# Antibody substitutions against a bacterial DNA polymerase beta-like region

The target is a bacterial DNA polymerase, beta-like protein region: MDKNTVITAIIFFEKCLTDKGINISKIILFGSYANGTPDNESDVDLVIVSNDFDGKNIFERATLTKEAEILTIKKYLIPLDIITFSDKEFESQSINGEIIYDKTKKAA

The starting antibody Fv, numbered sequentially along each chain: VH: EVQLVESGGGLVKPGGSLKLSCAASGFNLGFYYLSWVRQTPEKRLELVAHIQGLGGPTYYPDTVKGRFTISRDNAKNTLYLQMSSLKSEDTAMYYCTRLHNGSALGQYWGQGTTLTVSS VL: DIVMTQSHKFMSTSVGDRVSITCKASQDVDAWRAWYQQRPGQSPKLLIYSDDLRFTGVPDRFTGSGSGTDFTFTISSVQAEDLAVYYCQQSTESSLTFGGGTKLEIK

Structure prediction before any mutation:
């Protein structure tokens, strides 16, 4: 699957999340698709940053993101792998990836 | 490519201790939920422990709680399972898994390492 | 803990047949379910997850269905390489419990 199709799917995924009321701070594509080294079995690796994840365990976070993930996988037939961080968890991280969505950049 | 390679299994007497290792490659171990799952001689699959890569909570079922400790060394990209007070019921093939973060399902599995607890 | 029950430990079939393996959860697990295949001498492999999505590279002869507490895994036309043990699993809670497994045998 080419990177342009992957980016289109990520944009759709972002819209599905925001339509469900999730306040997304960032979406970051990382791993093989970000590095230009994907193979046929490569996942689309995403970091999703939101304060809506703060104080929630993996199962509570999955409830917030599952419908958007399912809709995106069914529409684009891509193998998503989603990592969720709160804004606090993300502040201490150094993610080597490509920012696909950033809330701070849509204000102008 | 994602790879998980378990090691450290062996034969141990009841009451003994053993530490399993899982060498990870192709991904940053610190960003993923990871687990140990064991397969008994009866071919039943049982979760043993899971850990979030960013220092989130650990989980243990009651059957191993207090006896087993899951941990990781992000600098070595390695997951561990420290086992103590071993019982014959702990005899199994132990698999290291990387969980799919959106569903907590075992997306990648290693080849396994065998623990036998016998007198 | 949520108990996952596969009522059949063994099922016998022939190449080309349609076969269905069932799993029952002790409480509602919604879409948070999976099916694994374990061929002889191999590690388990995720086939079906979440709302019956096929994992990457899984042939479309493998399908999942059902809801709530009752789930079915179907192979529409059995192939020789489908000889394996099949496990269901729930992922609604931390226990991540598995069914007992169903071994598919080829006559």
């Amino acid at each position: 699957m080419d990177k342009n199709t992957v980016i289109t799917a990520i944009i759709f995924f972002e819209k599905c999340l925001t339509d469900k009321g999730i306040n997304i701070s960032k979406i970051i594509l990382f791993g093989s698709y970000a590095n230009g080294t994907p193979d046929n079995e490569s996942d689309v690796d995403l970091v999703i940053v939101s304060n809506d994840f703060d104080g929630k365990n993996i199962f509570e976070r999955a409830t917030l993101t599952k419908e958007a993930e399912i809709l995106t996988i069914k529409k684009y037939l891509i193998p998503l792998d989603i990592i969720t961080f709160s804004d606090k968890e993300f502040e201490s991280q150094s993610i080597n990836g490509e920012i696909i969505y950033d809330k701070t950049k849509k204000a102008a | 490519e994602v790879q998980l390679v378990e090691s450290g299994g062996g034969l141990v007497k009841p009451g003994g201790s053993l530490k399993l290792s899982c060498a990870a490659s192709g991904f940053n171990l610190g960003f993923y939920y990871l687990s140990w799952v064991r397969q008994t001689p009866e071919k039943r699959l049982e979760l043993v422990a899971h850990i979030q890569g960013l220092g989130g909570p650990t989980y243990y079922p009651d059957t191993v709680k207090g006896r087993f400790t899951i941990s990781r060394d992000n600098a070595k990209n390695t997951l561990y399972l420290q086992m103590s007070s071993l019982k014959s019921e702990d005899t199994a093939m132990y698999y290291c898994t990387r969980l799919h973060n959106g569903s907590a399902l075992g997306q990648y599995w290693g080849q396994g390492t065998t623990l036998t607890v016998s007198s | 803990d949520i108990v996952m029950t596969q009522s059949h430990k063994f099922m016998s079939t022939s190449v080309g047949d349609r076969v269905s393996i069932t799993c029952k959860a002790s409480q509602d697990v919604d879409a948070w379910r999976a099916w694994y295949q374990q061929r002889p001498g191999q590690s388990p492999k995720l086939l079906i997850y979440s709302d019956d999505l096929r994992f990457t590279g899984v042939p479309d002869r493998f399908t999942g269905s059902g809801s709530g507490t009752d789930f079915t895994f179907t192979i529409s036309s059995v192939q020789a390489e489908d000889l394996a043990v099949y496990y269901c699993q729930q992922s609604t809670e931390s226990s991540l419990t598995f069914g007992g497994g169903t071994k598919l045998e080829i006559k």

All structures and binding effects here are computed predictions, not measurements.

## Heavy-chain A104M + light-chain Y49A + L96F

Does this combination hurt binding? Yes, it is predicted to. Heavy-chain M104 keeps alanine's contact with target I58 and F59, but light-chain F96 loses the leucine's contact with F59. Light-chain A49 gives up a faint touch on target I73, and the light-chain D51 salt bridge to target K74 disappears. These losses may outweigh small gains elsewhere, and the starting design remains the parent.

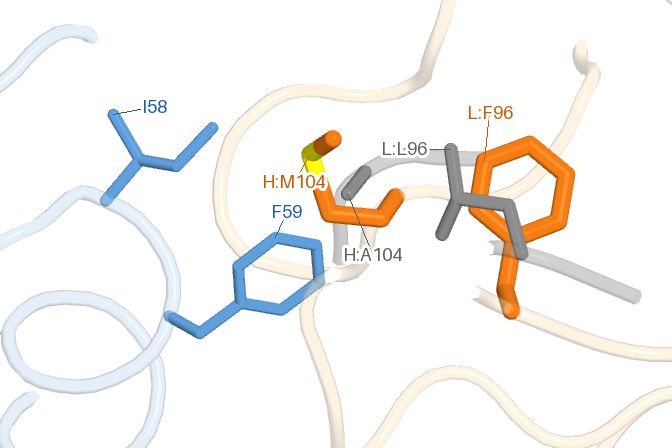
Heavy-chain A104M and light-chain L96F near target I58 and F59, with old side chains gray, new ones orange and target residues blue. In every panel, a dashed line is a polar contact in that particular model; only those that persist from model to model count as bonds in the text.

## Heavy-chain H100R + A104L

Does H100R + A104L improve on the parent? No, predicted binding is on a par. In CDR-H3, R100 trades histidine's hydrogen bond to target E69 for a salt bridge to D43, while L104 meets target I58 and F59 as alanine does. Heavy-chain Y32 loses target I83, so gains and losses may cancel. The parent stays.

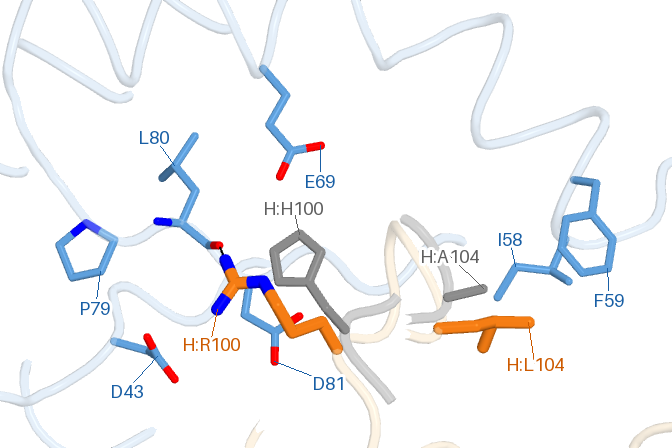
Heavy-chain H100R and A104L with target D43, I58, F59 and E69.

## Heavy-chain Q52E + H100R + G102T

Would Q52E + H100R + G102T hurt how the antibody sticks? No, it should help, actually. R100 turns the hydrogen bond with target E69 into a salt bridge. T102 replaces glycine's backbone bond to target K66 with a hydrogen bond to E69 and packing on I82, suiting threonine's mixed character. E52 newly reaches target N57. The credit cannot be divided, and this mutant becomes the parent.

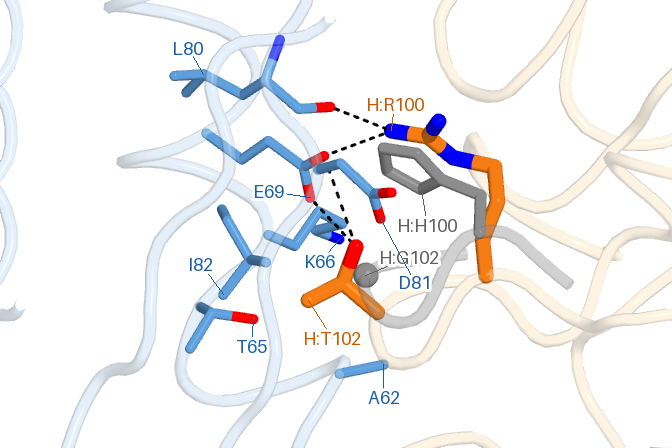
Heavy-chain G102T and H100R with target K66, E69, L80 and I82.

## Heavy-chain Y32W + Y108W + light-chain T56N

Is this mutant predicted to be the better binder? No, it is predicted worse. Heavy-chain W32 extends from target I83 to F30 and D81, but neighbouring F31 loses I83, perhaps crowded by the larger ring. Heavy-chain W108 drops a marginal contact with target D43, and light-chain N56 keeps target P79 but loses E41. None is kept.

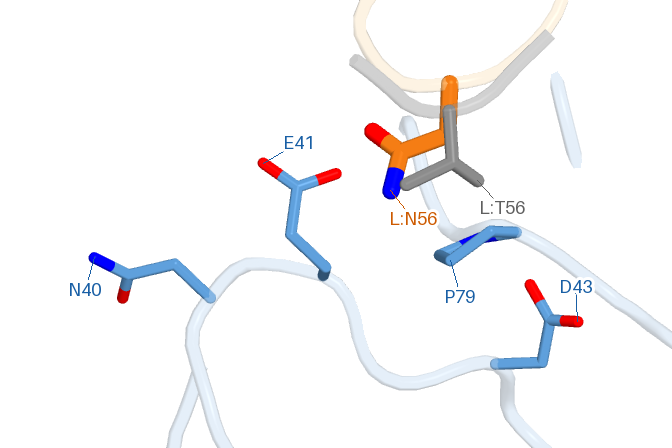
Light-chain T56N beside target E41 and P79.

## Heavy-chain L54P + Q107A + light-chain S94K

Do these substitutions hurt binding? Yes, the prediction is weaker binding. Heavy-chain P54 retains target F85 and Q93 but falls short of E89, and A107 cannot form glutamine's hydrogen bond to target D43. Light-chain K94 still meets target F59, though it brings a charge to a nonpolar surface. The cause is unresolved, and the parent stands.

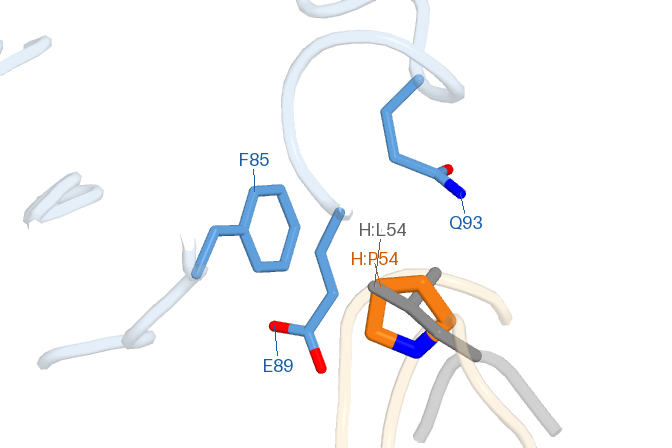
Heavy-chain L54P with target F85, E89 and Q93.

## Heavy-chain A104I + light-chain W32V + D51W

Has binding improved in this mutant? No, predicted binding declines. Heavy-chain I104 extends from target F59 to I58 and A62. However, light-chain V32 only grazes target K66, where tryptophan covers both A62 and K66, and light-chain W51 loses target I70 and the K74 salt bridge. The light-chain losses plausibly dominate, and the mutant is dropped.

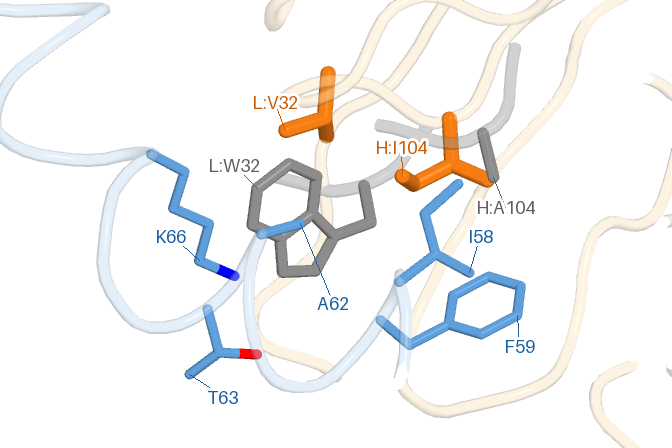
Heavy-chain A104I and light-chain W32V with target I58, F59, A62 and K66.

## Heavy-chain E52D + T102F + Y108L

Would E52D + T102F + Y108L hurt binding? Yes, it is predicted to hurt. The shorter D52 misses target N57. F102 lies against target K66 and E69, but lacks the hydroxyl that bonds to E69 and no longer meets I82. L108 loses a faint contact with target D43. A ring may be a poor exchange at this partly polar site, and the parent is unchanged.

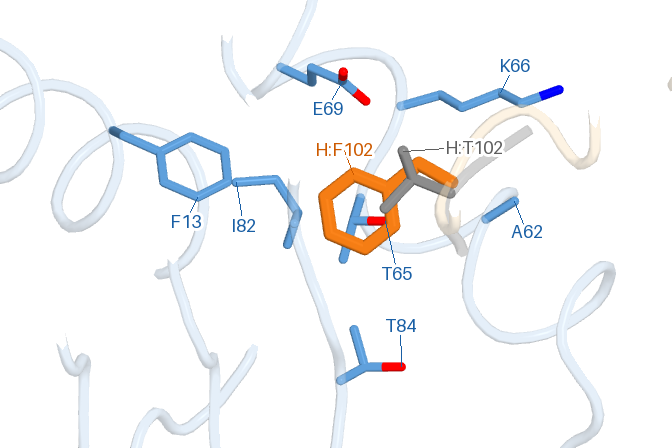
Heavy-chain T102F with target K66, E69 and I82.

## Heavy-chain Y32V + light-chain D30Y + Y49K

Is this the better predicted binder? No, it is predicted far worse. Heavy-chain V32 no longer reaches target I83, light-chain Y30 forfeits aspartate's salt bridge to target K66, and light-chain K49 leaves target I73. Heavy-chain R100 also shifts from target E69 and L80 toward D81 and I83, suggesting a wider rearrangement. The parent stays.

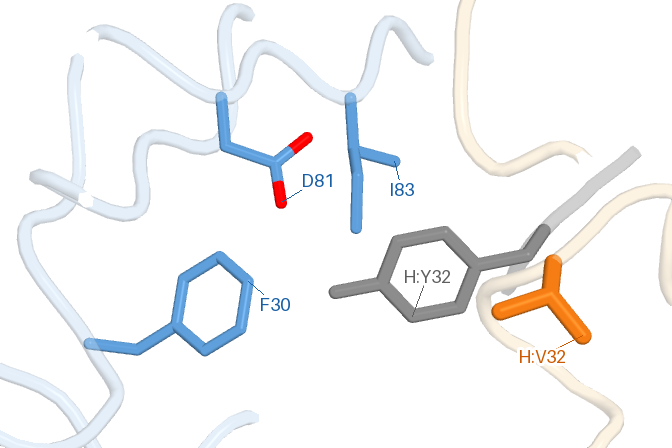
Heavy-chain Y32V with target F30, D81 and I83.

## Light-chain D51N + T92A

Does D51N + T92A hurt binding? No, predicted binding is essentially unchanged. Neutral N51 loses target I70 and K74, but light-chain D52 takes over the K74 salt bridge, which may compensate. A92 brushes target F59 just as threonine does. Neither substitution is carried forward.

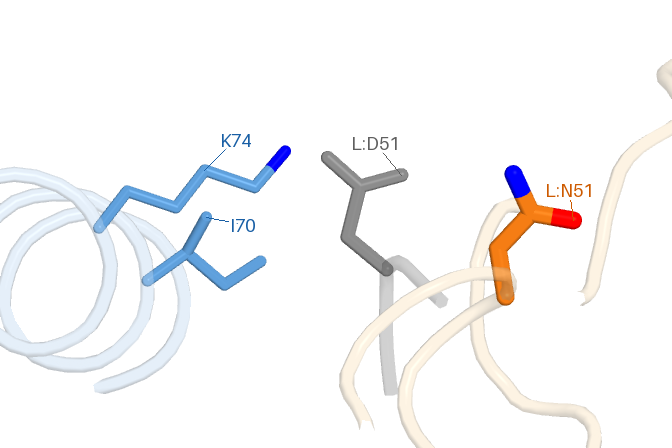
Light-chain D51N beside target I70 and K74.

## Heavy-chain L54I + N101K

Does L54I + N101K bind better than the parent? No, it is expected to bind less well. I54 loses target E89, while K101 adds target I82 to asparagine's contact with I83. Meanwhile, heavy-chain F31 comes away from target I83, F85 and Q93. That lost aromatic packing may explain the decline, though either substitution could cause it. Both are discarded.

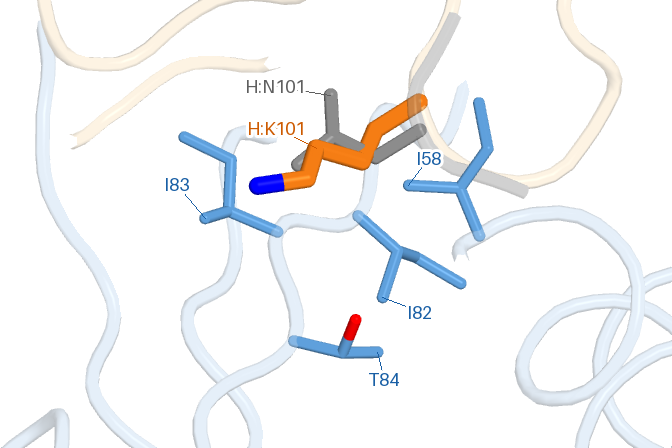
Heavy-chain N101K with target I82 and I83.

## Heavy-chain G53P + light-chain A31N

Would this pair hurt binding? No, it is predicted to help. Light-chain N31 turns alanine's slight contact with target K66 into a hydrogen bond, its amide suiting the lysine. Heavy-chain position 53 has no lasting target contact before or after, but proline may stiffen CDR-H2. Heavy-chain Y33 also gains a bond to the target I58 backbone. Both substitutions enter the parent.

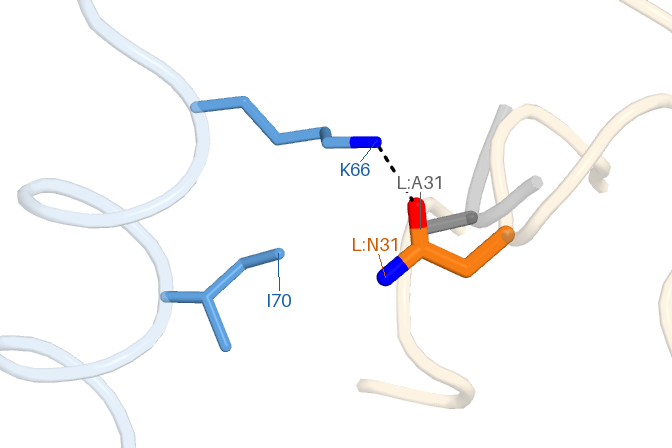
Light-chain A31N near target K66 and I70.

## Heavy-chain Y32H + T102D + light-chain N31P

Is this mutant predicted to bind better? No, worse. Heavy-chain D102 gains a backbone bond to target K66, but loses threonine's hydrogen bond to E69 and puts negative charge near E69 and D81, where repulsion is likely. Light-chain P31 swaps the bond to target K66 for packing on I70. Heavy-chain H32 keeps target I83, although F31 loses it. The parent is retained.

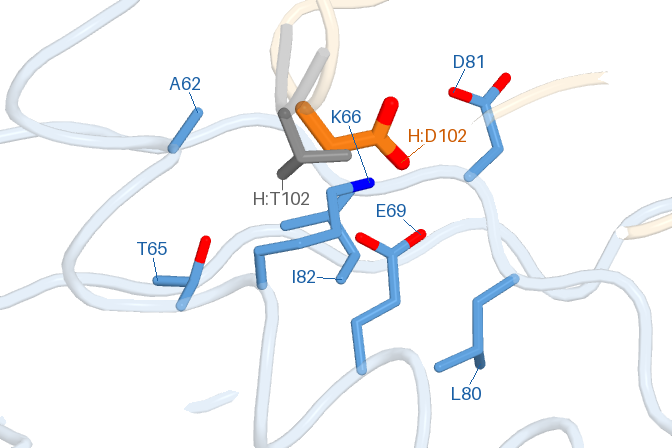
Heavy-chain T102D with target K66, E69 and D81.

## Heavy-chain Y33Q + Q107A

Does Y33Q + Q107A hurt binding? No, it helps in the prediction. Q33 still rests against target I58 but loses tyrosine's bond to its backbone, and A107 gives up the bond to target D43. Heavy-chain E52 now bonds to the I58 backbone and H50 reaches target F59, so removing the ring may let these neighbours settle closer. This is the new parent, showing that Q107A, earlier part of a weaker mutant, can be tolerated.

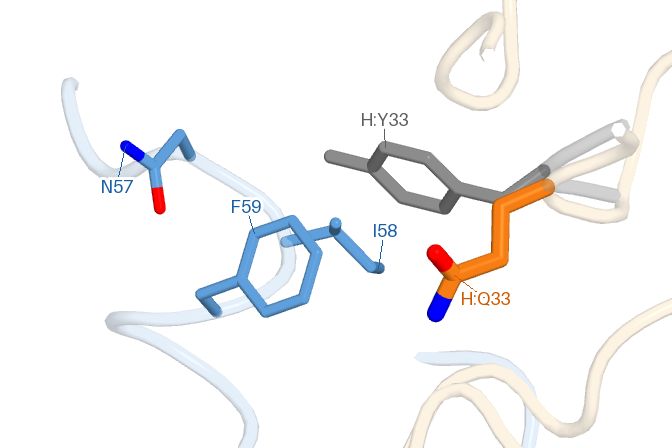
Heavy-chain Y33Q with target N57, I58 and F59.

## Heavy-chain R98M + light-chain L53R + S91G

Do these substitutions improve binding? No, predicted binding falls sharply. Uncharged heavy-chain M98 loses arginine's salt bridge to target D81. Light-chain R53 keeps target I73 but leaves K74, whose charge it shares, while G91 skims target F59 as serine does. The lost salt bridge is a likely contributor, though it is not tested alone. The parent stays.

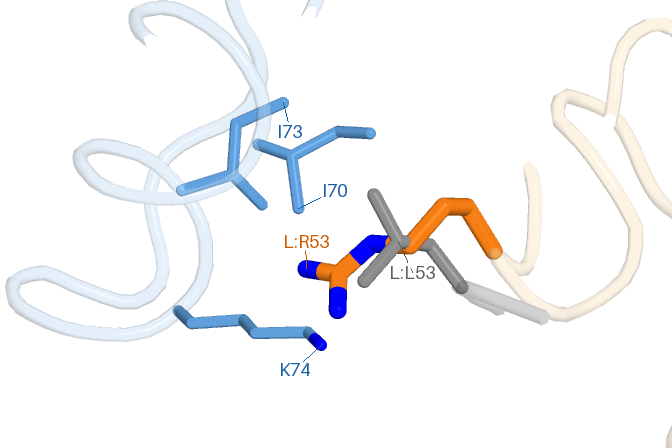
Light-chain L53R with target I70, I73 and K74.

## Heavy-chain F31Y + light-chain S94P

Would this pair hurt binding? No, it likely has no real effect. Heavy-chain Y31 preserves the ring's packing on target I83, F85, Q93 and I95 and adds a hydrogen bond to Q93, which may merely replace one to water. Light-chain P94 meets target F59 as serine does. Neither is adopted.

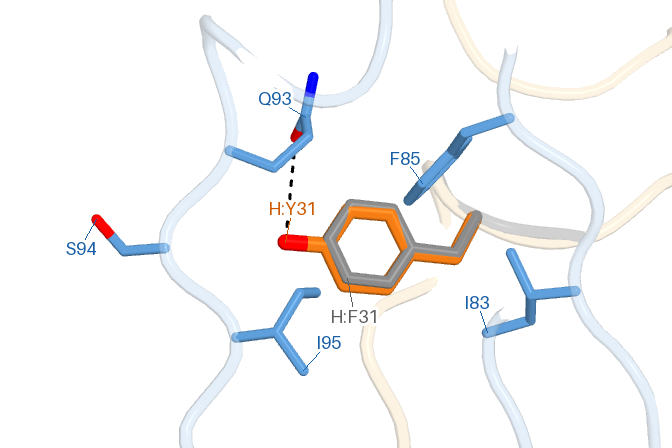
Heavy-chain F31Y with target I83, F85, Q93 and I95.

## Heavy-chain Y32W + H50D + R98L

Is Y32W + H50D + R98L the better predicted binder? No, it is far worse. W32 adds target D81 to its contact with I83, but D50 loses histidine's packing on target F59, and L98 cannot pair with D81. A large decline again accompanies the removal of R98, strengthening the inference that its charge matters. The mutant is set aside.

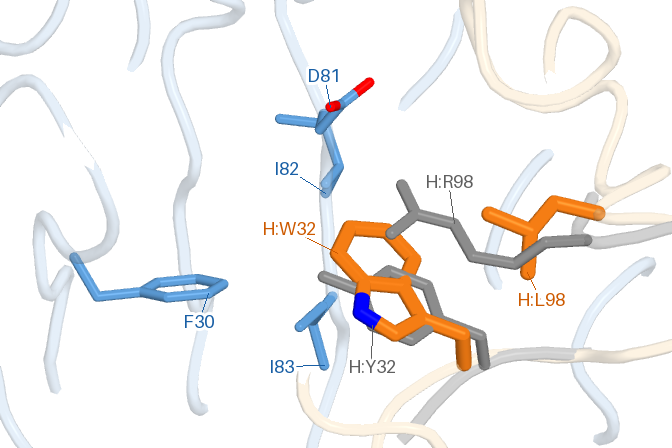
Heavy-chain Y32W and R98L with target D81 and I83.

## Heavy-chain L29V + Q33L + A104L

Does L29V + Q33L + A104L hurt binding? No, it is predicted to help. L104 covers target I58, F59 and A62, where alanine reaches only F59. L33 gives target I58 a nonpolar partner in place of glutamine, and position 29 remains off the interface. Fuller hydrophobic packing is a plausible reason, although A104L brought no net gain earlier alongside H100R. This mutant becomes the parent.

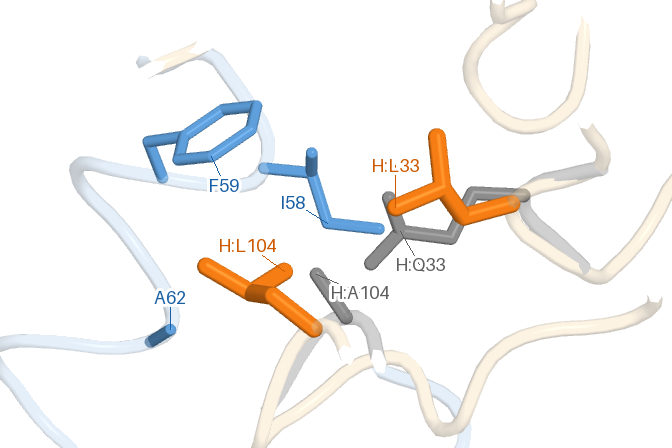
Heavy-chain A104L and Q33L with target I58, F59 and A62.

## Heavy-chain Y32L + L104D

Does Y32L + L104D improve on the parent? No, predicted binding drops steeply. L32 keeps tyrosine's contact with target I83, but D104 abandons target I58, F59 and A62, a nonpolar patch that poorly suits a carboxylate. Heavy-chain R100 also loses target D81, and T102 loses I82, suggesting that CDR-H3 is unsettled. The parent stays.

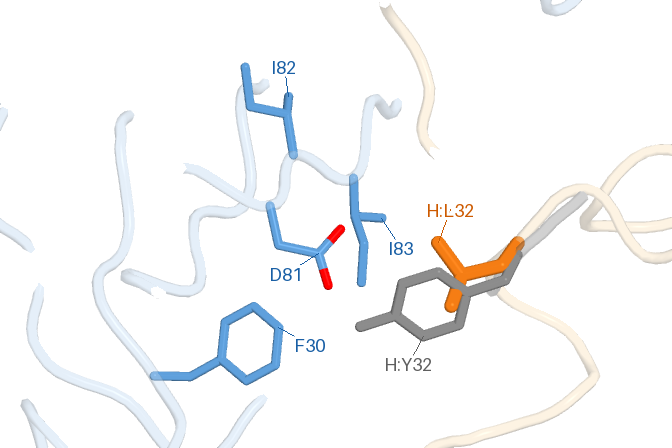
Heavy-chain Y32L with target F30, D81, I82 and I83.

## What this target wants

The best design carries heavy-chain L29V + Y33L + Q52E + G53P + H100R + G102T + A104L + Q107A and light-chain A31N. It is predicted to bind far better than the start, with a confidently modelled interface.

Its sequence: VH: EVQLVESGGGLVKPGGSLKLSCAASGFNVGFYLLSWVRQTPEKRLELVAHIEPLGGPTYYPDTVKGRFTISRDNAKNTLYLQMSSLKSEDTAMYYCTRLRNTSLLGAYWGQGTTLTVSS VL: DIVMTQSHKFMSTSVGDRVSITCKASQDVDNWRAWYQQRPGQSPKLLIYSDDLRFTGVPDRFTGSGSGTDFTFTISSVQAEDLAVYYCQQSTESSLTFGGGTKLEIK

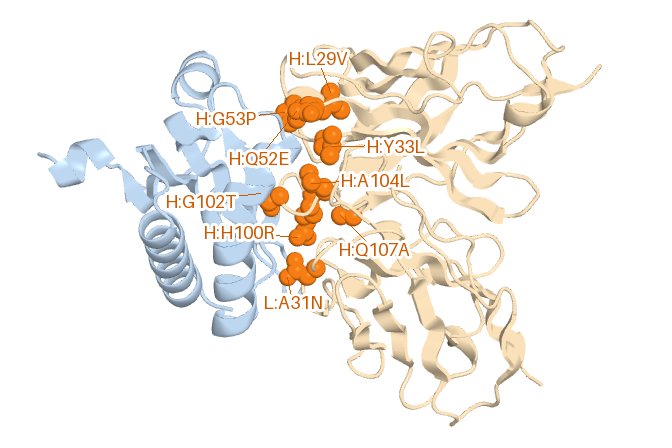
The final complex, with the target pale blue, the binder pale orange and side chains that differ from the start as orange spheres.

Since substitutions come in groups, each preference is an inference. The predictions favor nonpolar cover for target I58, F59 and A62, supplied by heavy-chain L33 and L104 and light-chain W32 and L96, with heavy-chain H50 and E52 alongside. They also favor an aromatic ring at heavy-chain 31 against target I83, F85 and I95, flanked by Y32 and L54.

On the polar surfaces, they favor arginines at heavy-chain 98 and 100 for target D81 and D43, and a small hydroxyl-bearing residue at heavy-chain 102 for target E69. In the light chain, they favor an amide at 31 for target K66 and an acid at 51 or 52 for target K74.

The changes to avoid, going by the same predictions, are acids at heavy-chain 102 or 104, a bulky ring at heavy-chain 102, replacing heavy-chain R98 or Y32, and shrinking light-chain W32.